The target is a bacterial DapH/DapD/GlmU-related protein.

Target sequence: YTVTIGDNVLIAPNVTLSVTGHPVHHELRKNGEMYSFPITIGNNVWIGSHVVINPGVTIGDNSVIGAGSIVTKDIPPNVEAAGVPCRVIREINDRDKHYYFKDYK

Starting minibinder: SAPLRIDLADGRIRPERDGRPVRPVEAPAADGRRAVVELRDAQLLDLQLSDDGTLTINPIPAQ

Modelled complex:
């Protein structure tokens, strides 16, 4: 059971990584079954505050995870993603070098 | 460069790089469920591991 964090990662407050879970089917939980899957955070990732990352998720390099998101599936590199459940909003590209947030710089 | 790897297999926070333990920034908690680690870019992270295997991360502000 591991969490791997790349270089140049910014993590805001109250980020939660769950590497262990219980099976979906109630009969397996009755048997006391549990599972663990690693979480991988790539290089140059920014994770907003109050993000939850579920077991087995990989967040690709250079991506941004919006505050308050629940990340249930892998996030590709070079994207902005957010929501519950977390979804890709758009790709990040060289045009984003011209502003800090929205149109401000 | 090697990523920060946090091994949680024995219910303790064991941060590693290149298969070697990371030097603790502060004296570790006695139960091994709290640790402070430094990312390569000097960001300090406060790590807390719950009984259910949930790792909570909070940045520690630079002074």
């Amino acid at each position: 059971y591991t969490v791997t964090i790349g270089d140049n990662v910014l993590i805001a407050p109250n980020v939660t990584l769950s590497v262990t879970g219980h099976p979906v089917h109630h009969e397996l939980r009755k048997n006391g079954e549990m599972y663990s899957f690693p979480i991988t955070i790539g290089n140059n990732v920014w994770i907003g505050s109050h993000v939850v990352i579920n077991p087995g998720v990989t967040i690709g390099d250079n991506s941004v995870i919006g505050a308050g998101s629940i990340v249930t599936k892998d996030i590709p590199p070079n994207v902005e993603a957010a929501g519950v459940p977390c979804r890709v909003i758009r790709e990040i590209n060289d045009r984003d070098k011209h502003y800090y947030f929205k149109d401000y710089k | 460069s090697a990523p920060l790897r946090i091994d949680l297999a024995d219910g303790r926070i064991r941060p590693e790089r290149d298969g070697r333990p990371v030097r603790p920034v502060e004296a570790p908690a006695a139960d091994g469920r709290r640790a402070v680690v430094e990312l390569r870019d000097a960001q300090l992270l406060d790590l807390q591991l719950s009984d259910d295997g949930t790792l909570t991360i909070n940045p520690i502000p630079a002074q």

Nothing here was measured; all structures and outcomes are predictions.

The first variant of the binder is P3A/D7T/R40S. In the starting design, P3 rests on target T4, binder D7 grazes target Y1 and T2, and R40 forms a salt bridge with target D7. What these substitutions produce is essentially unaltered predicted binding. A3 only brushes the target and S40 loses the salt bridge, which suggests that neither original contact is essential. The starting design remains the parent sequence, the best design so far and the basis for the next variant.

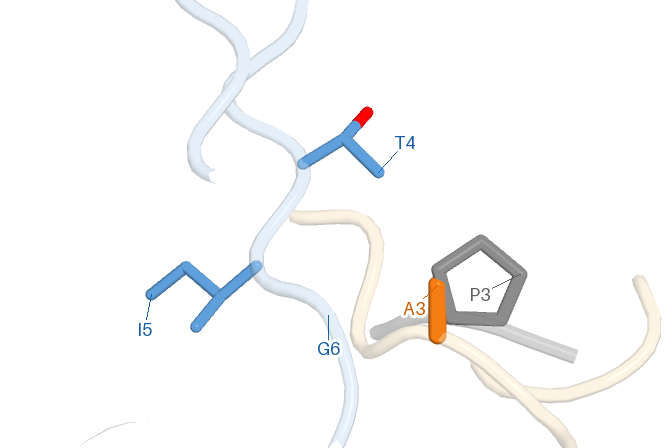
P3A beside target T4, I5 and G6, with the old side chain gray, the new one orange and target residues blue. Dashes in these pictures mark polar contacts in a single prediction; only those that persist from model to model count as bonds in the text.

Next comes A2I/I6F/Q43F. Binder A2 has no stable contact, I6 pairs its backbone with target V3, and Q43 hydrogen-bonds to the backbone of target I11. The short version: likely worse binding, so the parent sequence stays. F6 keeps the pairing and leans on target V3 and I5, I2 skims target D7, and F43 trades its hydrogen bond for contact with target L10. The rings may be too bulky here, though no single substitution can be blamed.

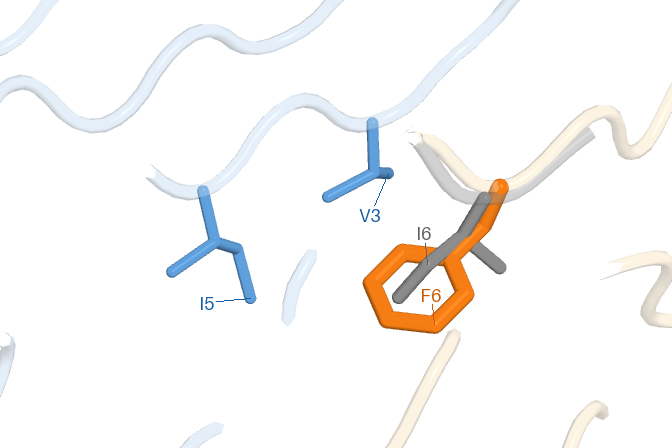
I6F with target V3 and I5.

R5E/I6L alters the binder's first strand, where R5 lies against target T2 and I6 pairs with target V3. If it goes ahead, the parent sequence is expected to be matched as a binder, so it is not adopted. L6 preserves the pairing and packs against target V3, while E5 hardly reaches the target and binder L55 loses contact with target L17. Backbone pairing probably makes this strand tolerant of some side-chain changes.

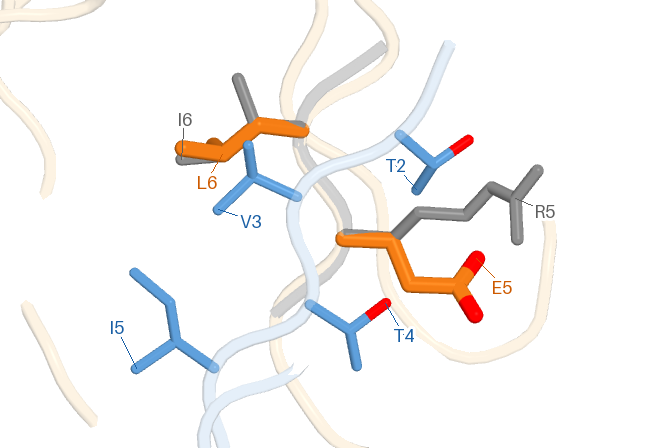
I6L and R5E alongside target T2 through I5.

In L39M/N58H, the binder's original leucine touches target V9, and its asparagine hydrogen-bonds to the backbone of target N14. Against the target, this variant is predicted to perform on par with the parent sequence, which is retained. M39 shifts to target I5 and H58 rests on target N14. Binder Q43 moves its hydrogen bond from target I11 to V9, and binder L45 leaves target I11. The contacts seem to be exchanged without net benefit.

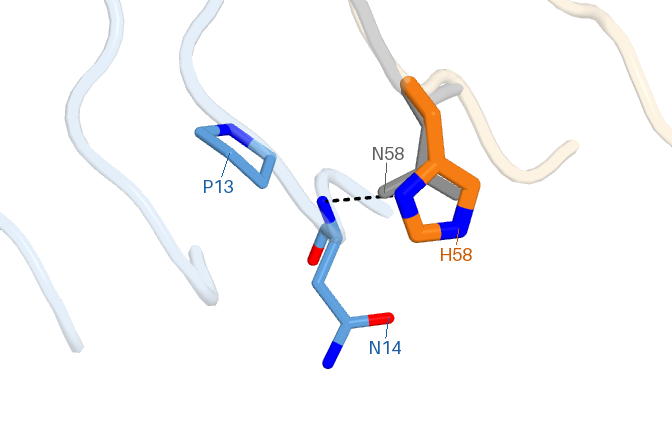
N58H near target P13 and N14.

T56E/I57N falls in the binder's sixth strand. T56 brushes target V15 and T16, while I57 packs against target I11 and L17 and pairs with the backbone of target N14 and V15. This form of the binder is modelled to grip the target far less tightly, and is discarded. N57 keeps the pairing and adds a hydrogen bond to target A12, but no longer reaches target L17; E56 stays peripheral. Binder N58 and P59 also lose contacts. Putting a polar amide into a hydrophobic patch is the likeliest cost.

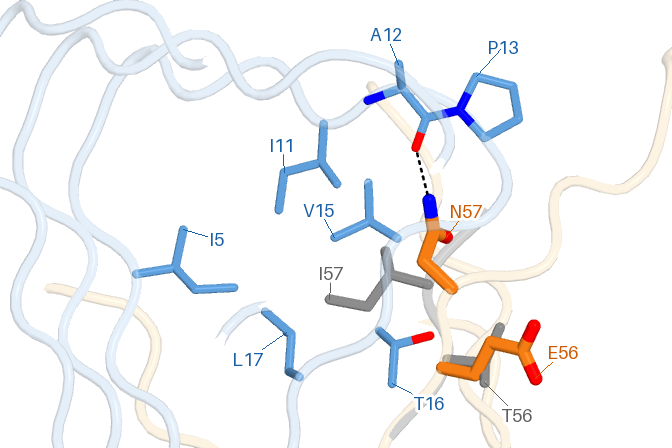
I57N and T56E among target I11, A12, V15, T16 and L17.

L8I/A30T/I57V revisits that isoleucine and changes two binder loops. L8 bonds to the backbone of target Y1 and packs against target Y1 and V19, whereas A30 has no lasting contact. Once these substitutions are introduced, the computed interaction weakens, and the parent sequence stands. I8 keeps only its backbone bond, and T30 remains off the interface. V57 still touches target I11 and L17 but loses its backbone bond to target N14. Side-chain shape, as well as hydrophobicity, appears to matter.

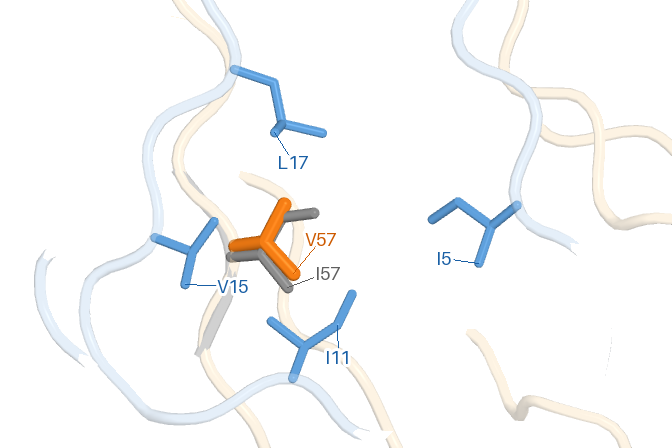
I57V with target I5, I11, V15 and L17.

R40D/T54V replaces the binder arginine that bridges to target D7 and a sixth-strand threonine lying on target T16. What it produces is tighter predicted binding, and it becomes the parent sequence. D40 has no stable contact, while V54 stays on target T16, now joined by binder T56. The hydrogen bond from binder Q43 moves to target V9. Valine suits a strand and may pack better against the methyl group of target T16, although its effect is not isolated.

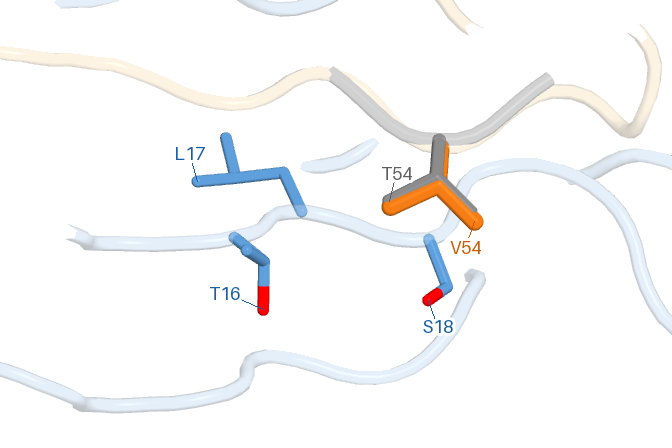
T54V beside target T16, L17 and S18.

D41N/Q43R/T56L follows. In the binder, loop residue D41 makes no steady contact, Q43 bonds to the backbone of target V9, and T56 touches target T16. The short version: likely better binding, and all three substitutions are carried forward. N41 takes over the bond to target V9, R43 lies along target L10, and L56 spans target N14 and T16. Binder D40 now bonds to the backbone of target N8, despite sitting near the like charge of target D7. Closer engagement of this loop plausibly contributes.

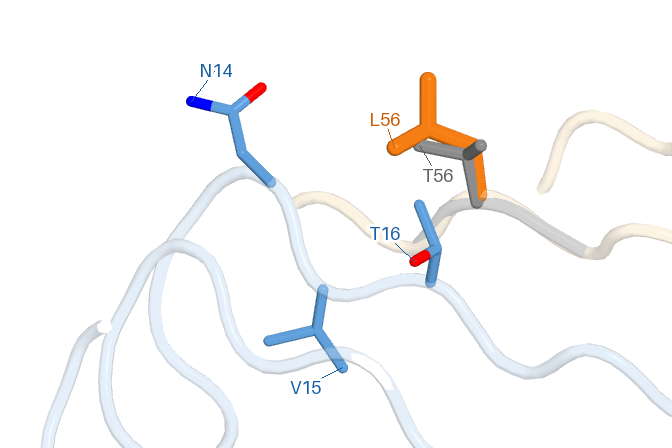
T56L with target N14, V15 and T16.

D40N/N41D/L56T changes the binder residues bonded to target N8 and V9, along with the leucine over target N14 and T16. If it goes ahead, the parent sequence is predicted to remain the better binder, so it is set aside. N40 replaces the like-charge pairing with a hydrogen bond to target D7, and T56 touches only target T16. D41 loses the bond to target V9, though binder R43 picks one up. The loss of N41 may outweigh any relief of repulsion.

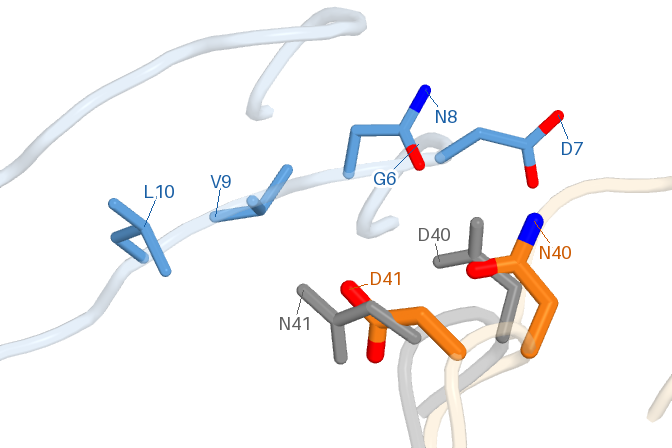
D40N and N41D near target G6 through L10.

P15L/P28L removes two binder prolines, one in the second strand and one in a loop, neither in steady contact with the target. This variant performs better than the parent sequence in the prediction, and replaces it. Neither leucine engages the target, so direct contacts do not explain the gain. Elsewhere, binder I6 settles onto target V3 and N41 onto target N8, perhaps because the fold adjusts when freed of proline's backbone constraints.

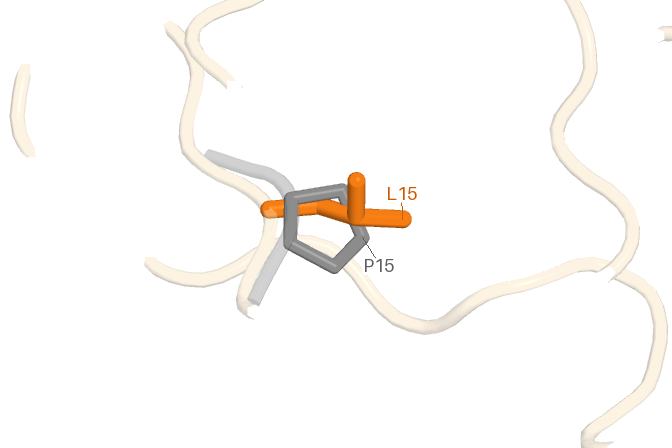
P15L, with no target residue close enough to be drawn.

V54T/P59T acts at both ends of the binder's sixth strand, where V54 meets target T16 and P59 nestles against target A12 and P13. This form is predicted to grip the target much less tightly, and is dropped. T54 still touches target T16, but T59 turns to target I11, packing against it and bonding to its backbone. Binder N41 and L45 lose their contacts. The new hydrogen bonds apparently cannot replace the fit of the proline ring, though V54T may share the blame.

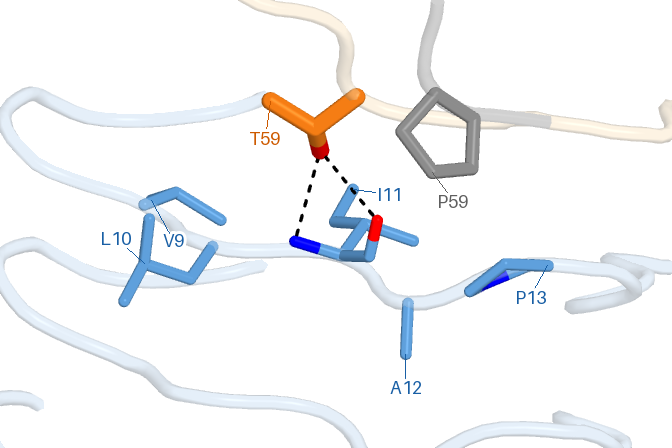
P59T beside target V9 through P13.

In V36I/A42G/L56T, binder strand residues V36 and A42 have no stable target contact, and L56 currently rests on target N14. Once the substitutions are introduced, the modelled interaction persists about unaltered, and the parent sequence is kept. I36 and G42 stay off the interface, while T56 touches target T16. Leucine at 56 thus seems dispensable, which points toward the other substitutions in the earlier variants that exchanged leucine and threonine here.

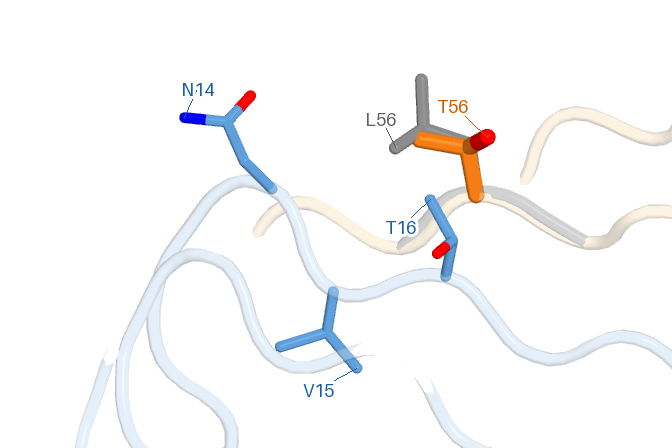
L56T with target N14, V15 and T16.

L39H/P59T changes a binder leucine that now only grazes target I5 and V9, plus the proline on target A12 and P13. What it produces is far weaker predicted binding, and it is not kept. H39 bonds to the backbone of target V9, and several packing contacts appear elsewhere. Yet T59 again moves toward target I11, and binder N41 and L45 again disengage. The repeated pattern implicates P59T and shows that added contacts need not improve a design.

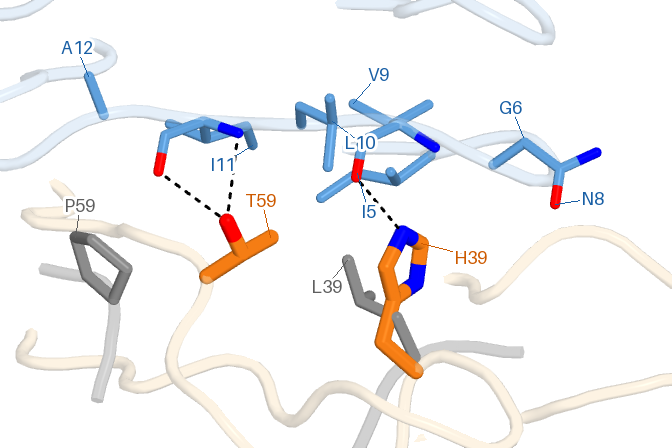
P59T and L39H with target I5, V9, L10, I11 and A12.

R43E/P59A replaces the binder arginine lying on target L10 and the same proline over target A12 and P13. The short version: likely much worse binding, leaving the parent sequence in place. E43 still touches target L10, but A59 only skims target I11 through P13. The charge reversal could contribute, but lost proline packing is the common thread in all three variants at position 59.

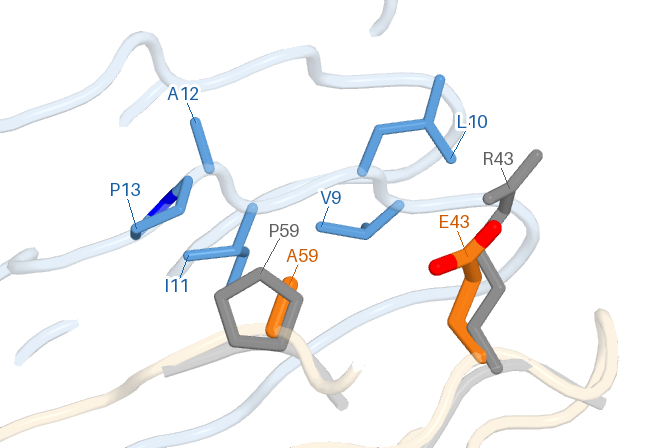
P59A and R43E near target V9 through P13.

P3M/A9M/N41T alters three binder loop positions. P3 sits on target T4, A9 brushes target Y1, and N41 touches target N8 while bonding to target V9. If it goes ahead, the parent sequence is expected to be the better binder, so nothing is carried forward. M3 and M9 make much the same contacts as their predecessors, but T41 lets go of the target. Threonine is probably too short to reproduce the asparagine's hydrogen bond.

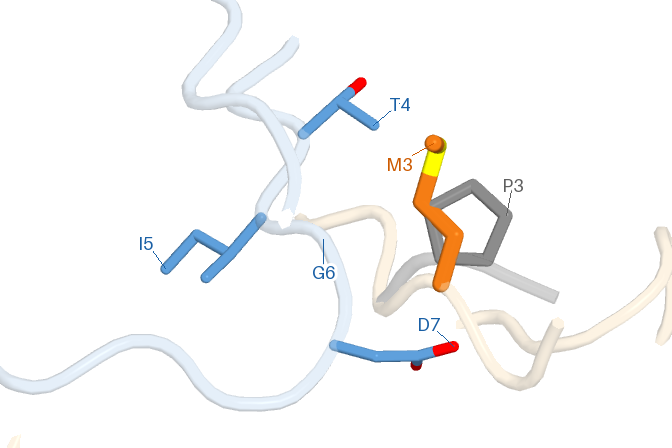
P3M beside target T4 through D7.

A9K/A35L/V36I changes the binder alanine that brushes target Y1 and two fourth-strand residues without lasting target contacts. Against the target, this variant is predicted to perform better than the parent sequence, and is adopted. K9 packs against target Y1, while L35 and I36 remain off the interface. Lysine's long, positively charged side chain may suit the aromatic ring, which methionine only grazed, but the other two substitutions could also help by supporting the fold.

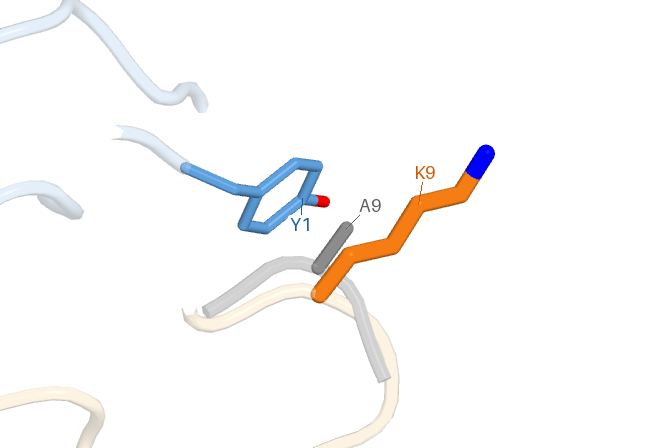
A9K with target Y1.

The best design overall carries A9K/P15L/P28L/A35L/V36I/R40D/D41N/Q43R/T54V/T56L. It is predicted to bind far better than the starting design, with a confidently modelled interface.

Final sequence: SAPLRIDLKDGRIRLERDGRPVRPVEALAADGRRLIVELDNARLLDLQLSDDGVLLINPIPAQ

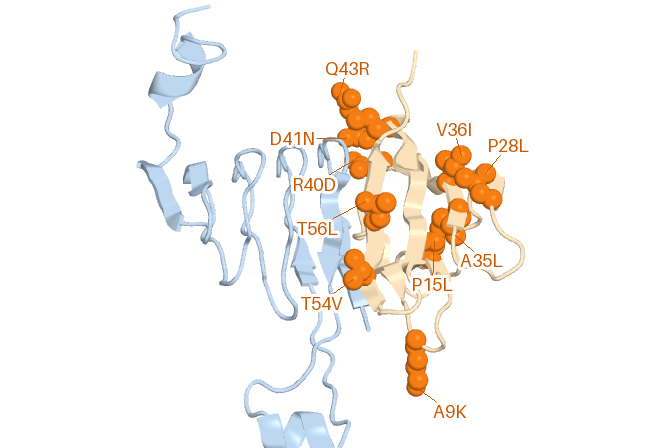
The whole final complex, with the target pale blue, the binder pale orange and side chains that differ from the start as orange spheres.

The predictions favor a binder that pairs backbone to backbone with two stretches of the target: binder L4, I6 and L8 along target I5, V3 and Y1, and binder L55 and I57 along target L17, V15 and N14. Well-fitted hydrophobic side chains appear to secure these pairings, above all P59 on target A12 and P13 and I57 on target I11 and L17, with support from L8 on target V19 and V54 on target T16. Also favored, though never tested singly, are asparagine at 41 to reach the backbone of target V9, arginine at 43 over target L10, lysine at 9 against target Y1, and leucines in place of the prolines at 15 and 28.

Binder positions 3, 5 and 56 seem more permissive, and the salt bridge to target D7 appears unnecessary. The predictions disfavor variants that replace P59, shorten I57 or make it polar, give up N41, or put phenylalanines at both 6 and 43, even when they add new contacts.